Design review of a minibinder against a DUF4238 domain-containing protein

The starting design was a 65-residue minibinder that lay with its first strand paired against a strand of the target, a DUF4238 domain-containing protein from Chlamydiia. All structures and binding outcomes described here came from computational prediction, not from measurement.

Target sequence: MRFALTKDHLDFFYRHHYIEFEELLSPDEVEALLSGIEEVLSKRIKSSWTPEAVYRAGYNIWSENPSVKKVALSSHLAEIASQLSKERTLRLAFDQVLYGAPSETPLFAEPRTLKTLSSVQPVICGLILTLKNDEAFEDPQPKKPGNATFFSPRHPLSFDYLSQNLSTIQYLIVYTGDKALYVHTPTDPHTHVLKKQSYVFGDRLGSSHPIVIKP

Starting design: MRALVLSARLIVKRDGSERLAVTLRADDGTIISDSGPPPPVSPDYVNRRVRVWRDGDRLTIRLED

Predicted starting complex, target first:
């Protein structure tokens, strides 16, 4: 075991509301996850992949592929989130595939946070995994496949590329607490999906939002 | 020379050690980047003005304030 969170890591997260880890997933784990995501999306998207099409289709995919499920429900990732947030019990709120470039992603034209993008509230912690990032010659320090950024609910969520390359794929995992509820959230493009699943305002989360870590 | 810090990313490597990856814009518009061990203090450099010079193969960066 060559990696453990230190006090300095926790203090950084407290001060800056994010922390980035290099190669948190191995190349094999990245390949398996990316392949699983592509399988689900190829079934859901009939046209070309645009940032909006991937955002709409890439929501709550974890139960549809075993490689995606393994990562979405990973106790190792949840343990890091638990330590950073100081919350001992976490549920999976949702997963989300992200694809795009800044100029072609109207959804992210203004600063967004997990709090404004989630109809499961309160959110506790999120993480974004970089799975594919075709380097552009103008990006001096790109995020590499396998890198993970953990962030608090109020941290601005954006694509941080200085690139004209549109082939970036990222995977967002969002954690909530044991007592989180459905809240109709007009800024969340997916807020109606939960309503159509017979959720009502203030409903407690069901088995479709499993506990990923507990004491 | 003087520059504005455009990004500063503290990155935890697999062995638990840290590196600081920075991208700067000099006053003349030149983009400069470097990555290396963070300073002993981990200040928030983003959107801060700095002084930058070469020290051997590495850039040395110091907050103006």

Binder V12 hydrogen-bonded through its backbone to target E20 and E22, and its side chain nestled among target F3, H9, I19 and F21. Beside it, L10 rested on target F12, I11 lay across target E20 and E22, and R14 reached the backbone of target E23. Binder R9 and R19 formed salt bridges with target E20 and E22, respectively, while binder E18 hydrogen-bonded to target H9. Binder R9, A21 and S33 also met the target loop containing P140 and Q141. Substitutions below refer to binder positions, and each mutant was made from the running best and compared with it.

1. S42G left predicted binding unchanged. The loop serine had only grazed target H16, and glycine made no lasting contact, suggesting that the serine side chain contributed little. The starting design remained the running best.

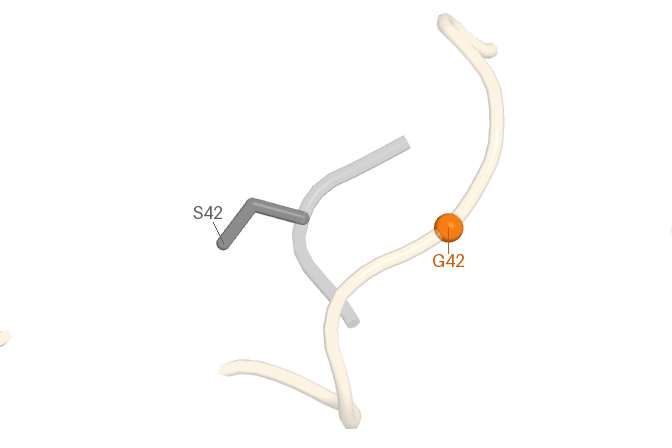
S42G, with the old binder laid onto the new pose and no target residue near enough to draw; close-ups show old side chains in gray, new ones in orange and target residues in blue. Each close-up shows one of several predicted models, with close polar atoms joined by dashes; the discussion ignores those that don't recur across predictions.

2. R9K + K13M reduced predicted binding, and the mutant could not be placed reliably on the target. In the first strand, R9 had bridged to target E20 and bonded to the backbone of target Q141, while K13 had brushed target E22. Lysine may not reproduce arginine's branched hydrogen bonding, but the loss of charge at position 13 could also have mattered. Neither substitution was kept.

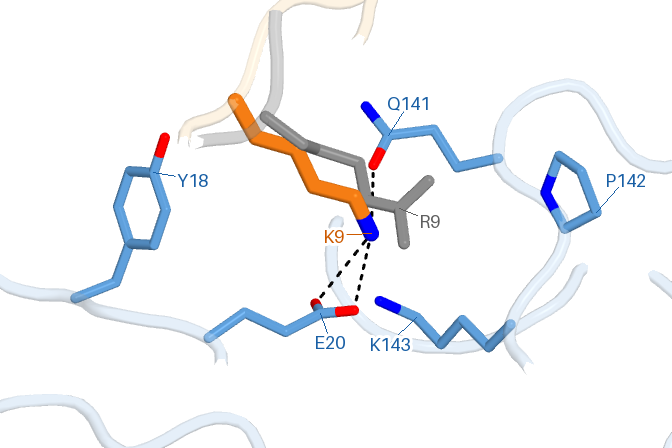
R9K with target Y18, E20, Q141, P142 and K143.

3. S42Q made no appreciable difference to predicted binding. The longer glutamine skimmed target F12 as well as H16 without settling against either, and binder R9 lay near the like-charged target K143. The running best stood.

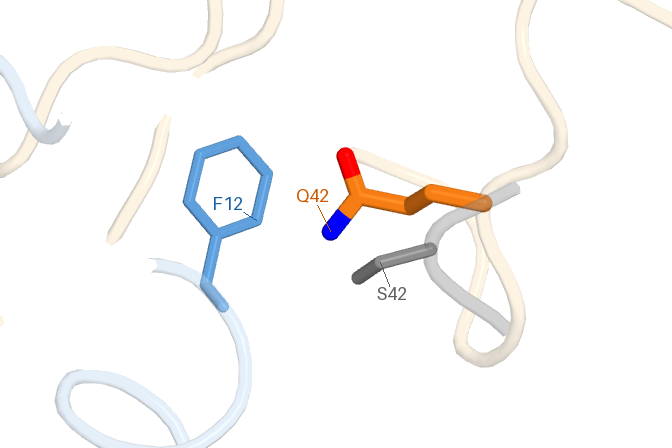
S42Q with target F12.

4. L10I + V12R was predicted to bind far more weakly, with no dependable pose. L10 had covered target F12, and V12 had filled a largely hydrophobic pocket at the heart of the strand pairing. A long, charged arginine probably suited that pocket badly, although its effect was not separated from that of the isoleucine. The mutant was dropped.

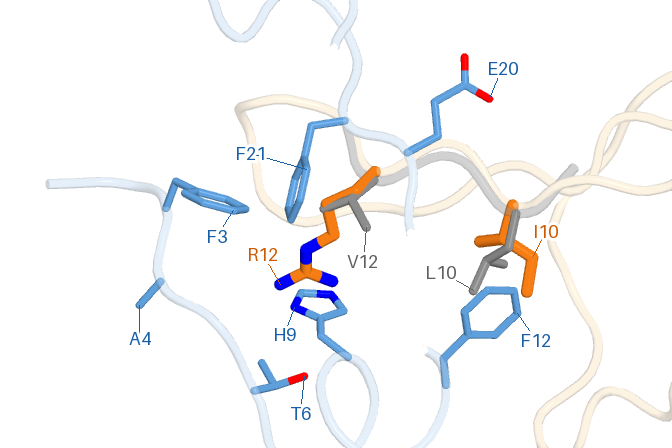
V12R and L10I laid onto the earlier design's pose, with target F3, A4, T6, H9, F12, E20 and F21.

5. With D34A, predicted binding was unchanged. The third-strand aspartate had made only glancing contact with target Q141, and the alanine hydrogen-bonded to it through the backbone. The acidic side chain appeared dispensable, but the substitution was not adopted.

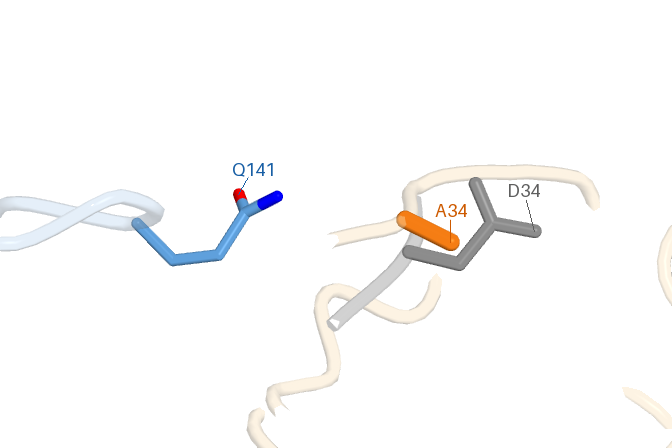
D34A with target Q141.

6. L10F + R14P improved predicted binding. F10 sat against target F12 as leucine had, now offering an aromatic partner. In the loop after the first strand, proline gave up the arginine's hydrogen bond to the target E23 backbone and lay against target E22 and E23, perhaps also stiffening the turn. Either substitution could have supplied the gain, which came despite binder E18 approaching target D8, another acid. This mutant became the running best.

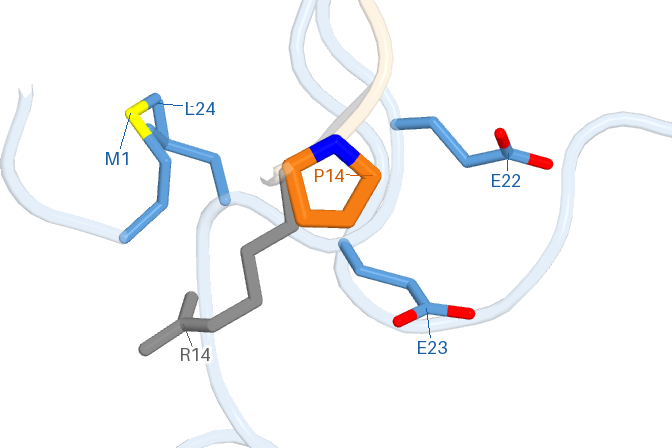
R14P with target M1, E22, E23 and L24.

7. R9T + E18Y was predicted to bind more weakly. The short threonine scarcely reached target Y18 and E20, losing the salt bridge and the bond to target Q141. On the second strand, tyrosine contacted target H9 and F12 and removed the charge near target D8, but lacked the glutamate's hydrogen bond to H9. The polar losses may have outweighed the added packing, and the pair was discarded.

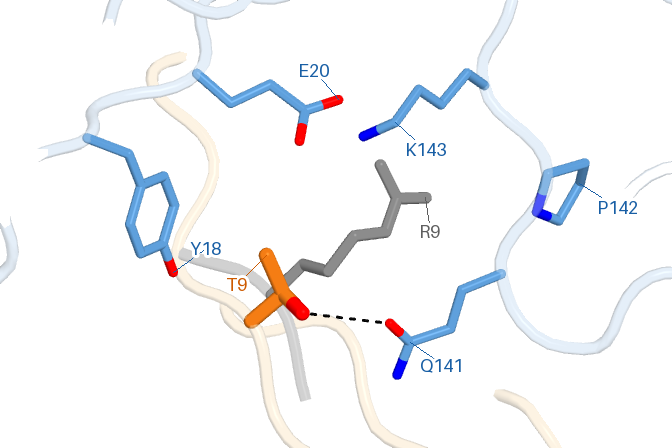
R9T with target Y18, E20, Q141, P142 and K143.

8. A8M + S42P was predicted to bind more tightly. Neither original residue had held a steady contact in the running best. M8 now made a backbone hydrogen bond to target Y18, and binder F10 gained backbone bonds to target Y18 and E20, extending the strand pairing. P42 settled against target F12, with backbone bonds to R15 and H16 of the same helix. Proline may have fixed the loop in a way glycine and glutamine had not, though its share of the gain was not isolated. Both substitutions were carried forward.

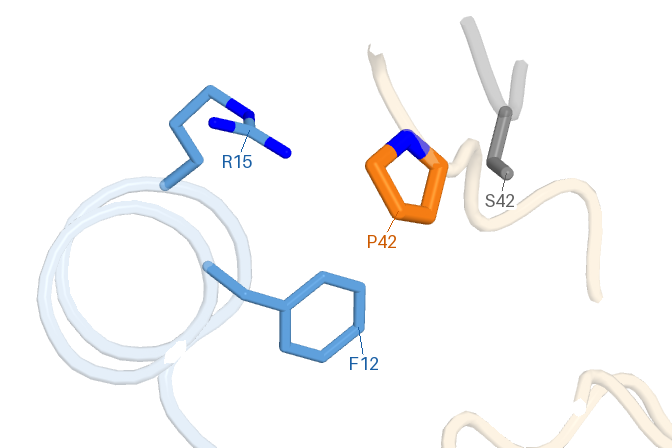
S42P with target F12 and R15.

9. F10L + I11F reduced predicted binding. Leucine kept contact with target F12 but lost H9, I19 and the backbone bonds to Y18 and E20. Binder M8 also let go of target Y18. Phenylalanine at position 11 covered the same target glutamates as isoleucine had. The strand pairing seemed to have loosened, through either substitution or both, and the running best was retained.

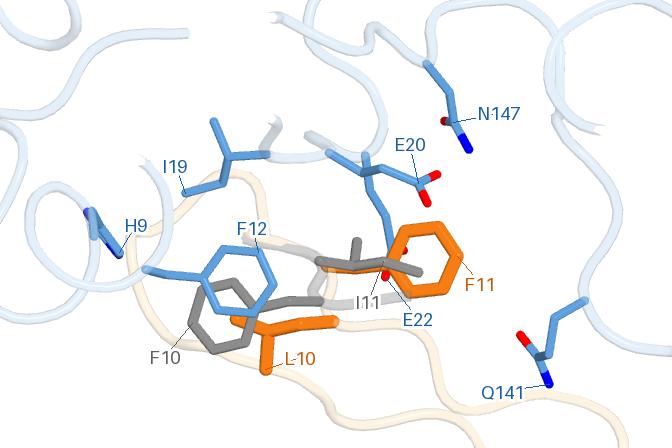
F10L and I11F with target H9, F12, I19, E20, E22, Q141 and N147.

10. For K13R + P14R, predicted binding was reduced. R13 lay more fully against target E22, and R14 regained its bond to the target E23 backbone. However, the salt bridge from binder R19 to target E22 disappeared. Extra arginine beside these acids formed no replacement bridge and may have disturbed the existing arrangement. Neither substitution was retained.

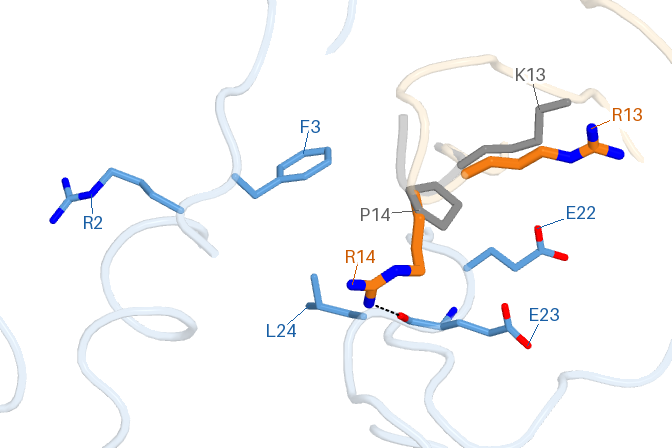
P14R and K13R with target R2, F3, E22, E23 and L24.

11. E18A was predicted to bind more weakly. The glutamate had both lain against target H9 and hydrogen-bonded to it, whereas alanine had no lasting target contact. Backbone bonds from binder M8 and F10 to the target strand went too, suggesting that the glutamate helped hold the wider pairing in place. E18 stayed.

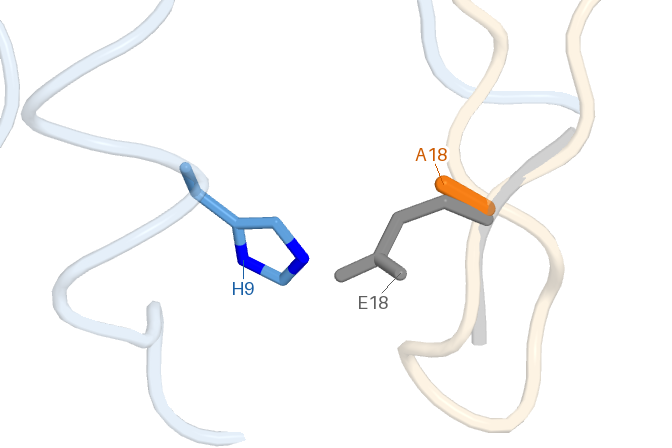
E18A with target H9.

12. P14Q reduced predicted binding. Like arginine, glutamine contacted target E23 and bonded to its backbone, but it lost proline's contact with target E22. Binder P42 also lost its bond to target R15. This single substitution showed a preference for proline, plausibly for its compact shape and rigid backbone, and P14 was kept.

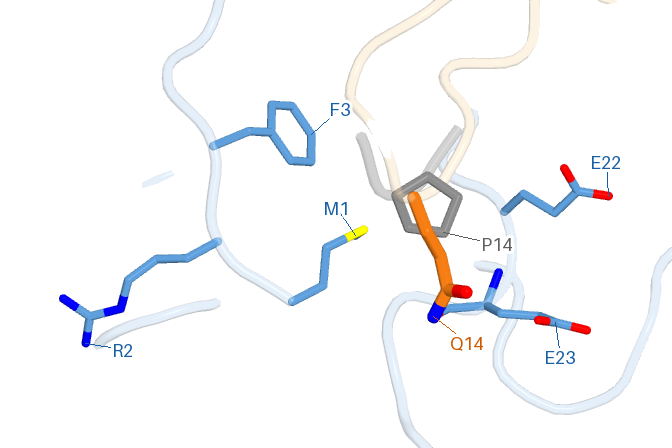
P14Q with target M1, R2, F3, E22 and E23.

13. Predicted binding was reduced by A21V + D44L. Valine on the second strand made fuller contact with target Q141, and the loop leucine rested on target H16 as aspartate had. Yet binder P42 lost its backbone bonds to target R15 and H16, and binder D34 lost its bond to target Q141. One or both hydrophobic side chains may have shifted their neighbors, and the mutant was set aside.

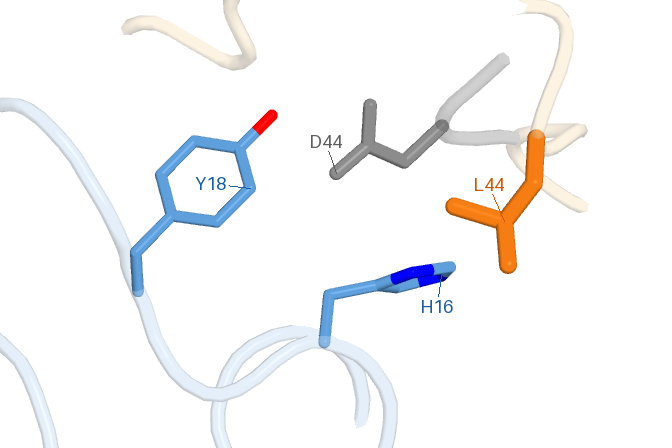
D44L with target H16 and Y18.

14. V41F improved predicted binding. The loop valine had hardly reached target R15, while phenylalanine lay against it. An aromatic ring suits both the aliphatic stem and the charged head of arginine, which may explain the gain. Binder M8, R9 and A21 also gained packing with target F12, K143 and Q141, respectively, although S33 and D34 lost bonds to target Q141 and D44 left target H16. This became the running best.

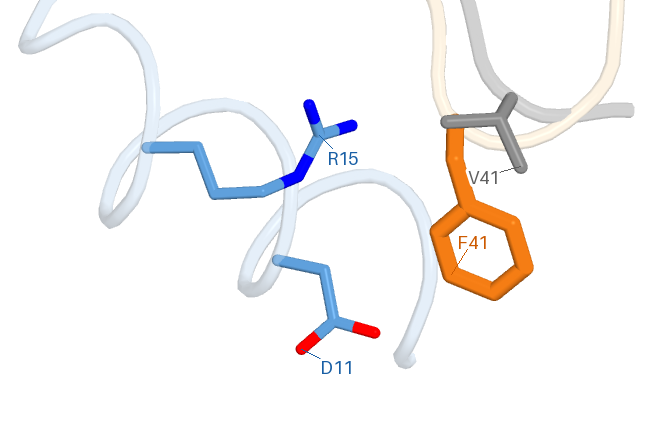
V41F with target D11 and R15.

15. K13H + P40S greatly reduced predicted binding. Histidine hydrogen-bonded to target E22, which lysine had only skirted, and serine made faint contact with target R15, where proline had made none that lasted. Meanwhile, binder M8 lost target F12, A21 lost target Q141, and P42 lost its bond to target R15. Removing P40 may have loosened the loop carrying F41 and P42. The pair was rejected.

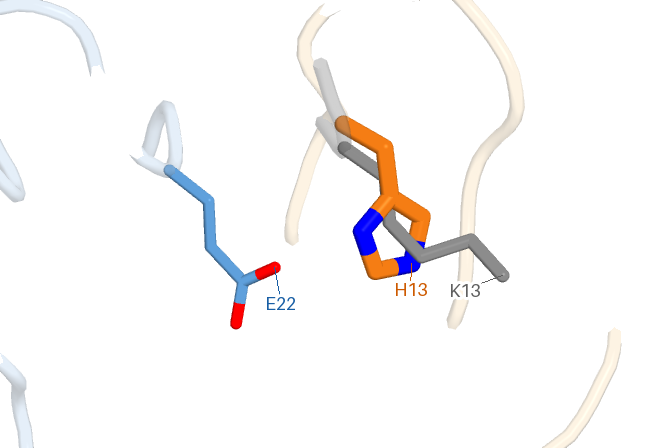
K13H with target E22.

16. F10M left predicted binding unchanged. Methionine preserved the contact with target F12 and the backbone bonds to target Y18 and E20, though it no longer packed against Y18 or I19. An aromatic ring therefore seemed unnecessary here. Binder E18 also lost its bond to target H9 without evident cost, so that bond alone may not explain the glutamate's value. F10 remained in the running best.

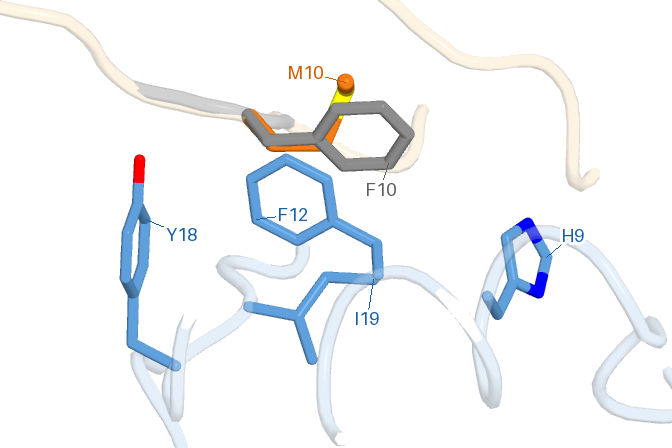
F10M with target H9, F12, Y18 and I19.

17. K13H alone was predicted to bind more weakly. Histidine again bonded to target E22, but binder M8, R9 and R19 lost contacts with target F12, K143 and Q141, respectively. Other bonds to Q141 formed, so the contacts did not clearly explain the decline. It was smaller than in mutant 15, suggesting that P40S had added a cost there. K13 was kept.

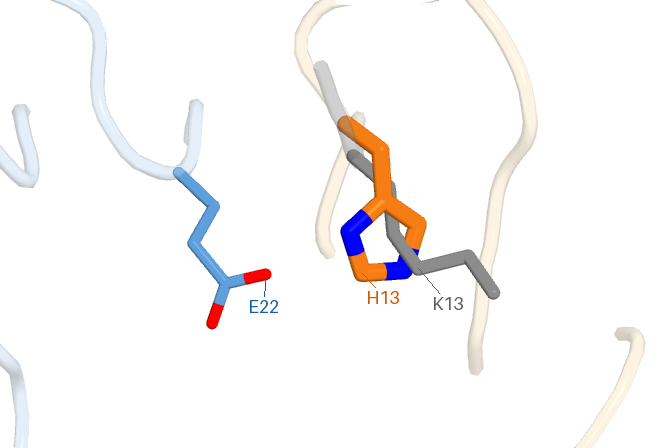
K13H with target E22.

18. With I11L + R19I, predicted binding was sharply reduced. Leucine still met target E20 but no longer E22. On the second strand, isoleucine made no stable target contact, forfeiting the arginine's salt bridge to target E22 and hydrogen bond to Q141. Leaving E22 without these partners was a likely cause, though the substitutions were not tested separately. The running best did not change.

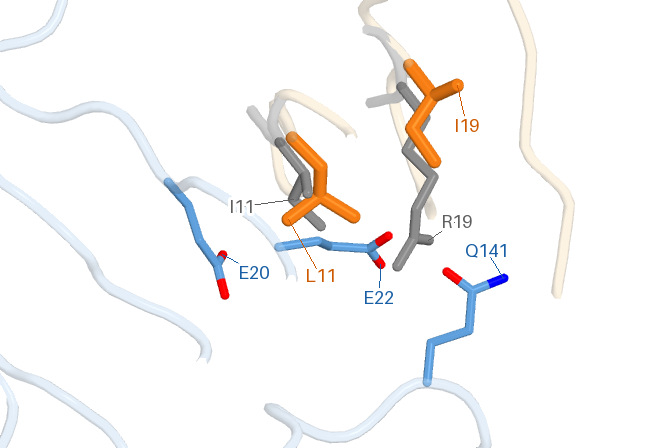
I11L and R19I with target E20, E22 and Q141.

The best design overall was mutant 14, carrying A8M + L10F + R14P + V41F + S42P. It was predicted to bind far more tightly than the starting design, with a confidently modelled interface.

Final design: MRALVLSMRFIVKPDGSERLAVTLRADDGTIISDSGPPPPFPPDYVNRRVRVWRDGDRLTIRLED

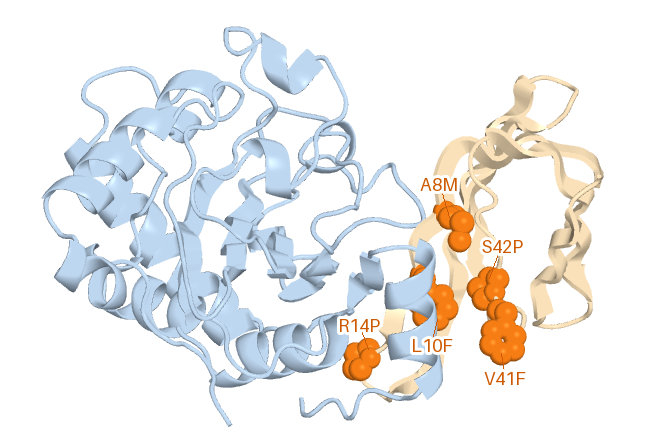
The final complex, with the target in pale blue, the binder in pale orange and side chains that differ from the start as orange spheres.

The predictions favored a binder strand paired with target Y18 through E22, with a compact hydrophobic residue, V12, in the pocket formed by target F3, H9, I19 and F21. Binder position 10 accepted phenylalanine or methionine against target F12. Polar support came from binder R9 and R19 at target E20 and E22, with I11 lying across those acids, and from binder E18 at target H9. In the loops, the predictions favored proline at position 14 and an aromatic residue at position 41 against target R15. M8 and P42, which helped as a pair, both ended up against target F12.

The predictions argued against alanine at binder position 18, histidine at 13 and glutamine at 14. Charge at position 12, replacement of R9 or R19, and loss of P40 also looked risky, although these were tested only in combination. An added hydrogen bond or a larger side chain did not reliably help, and often came with the loss of established contacts elsewhere.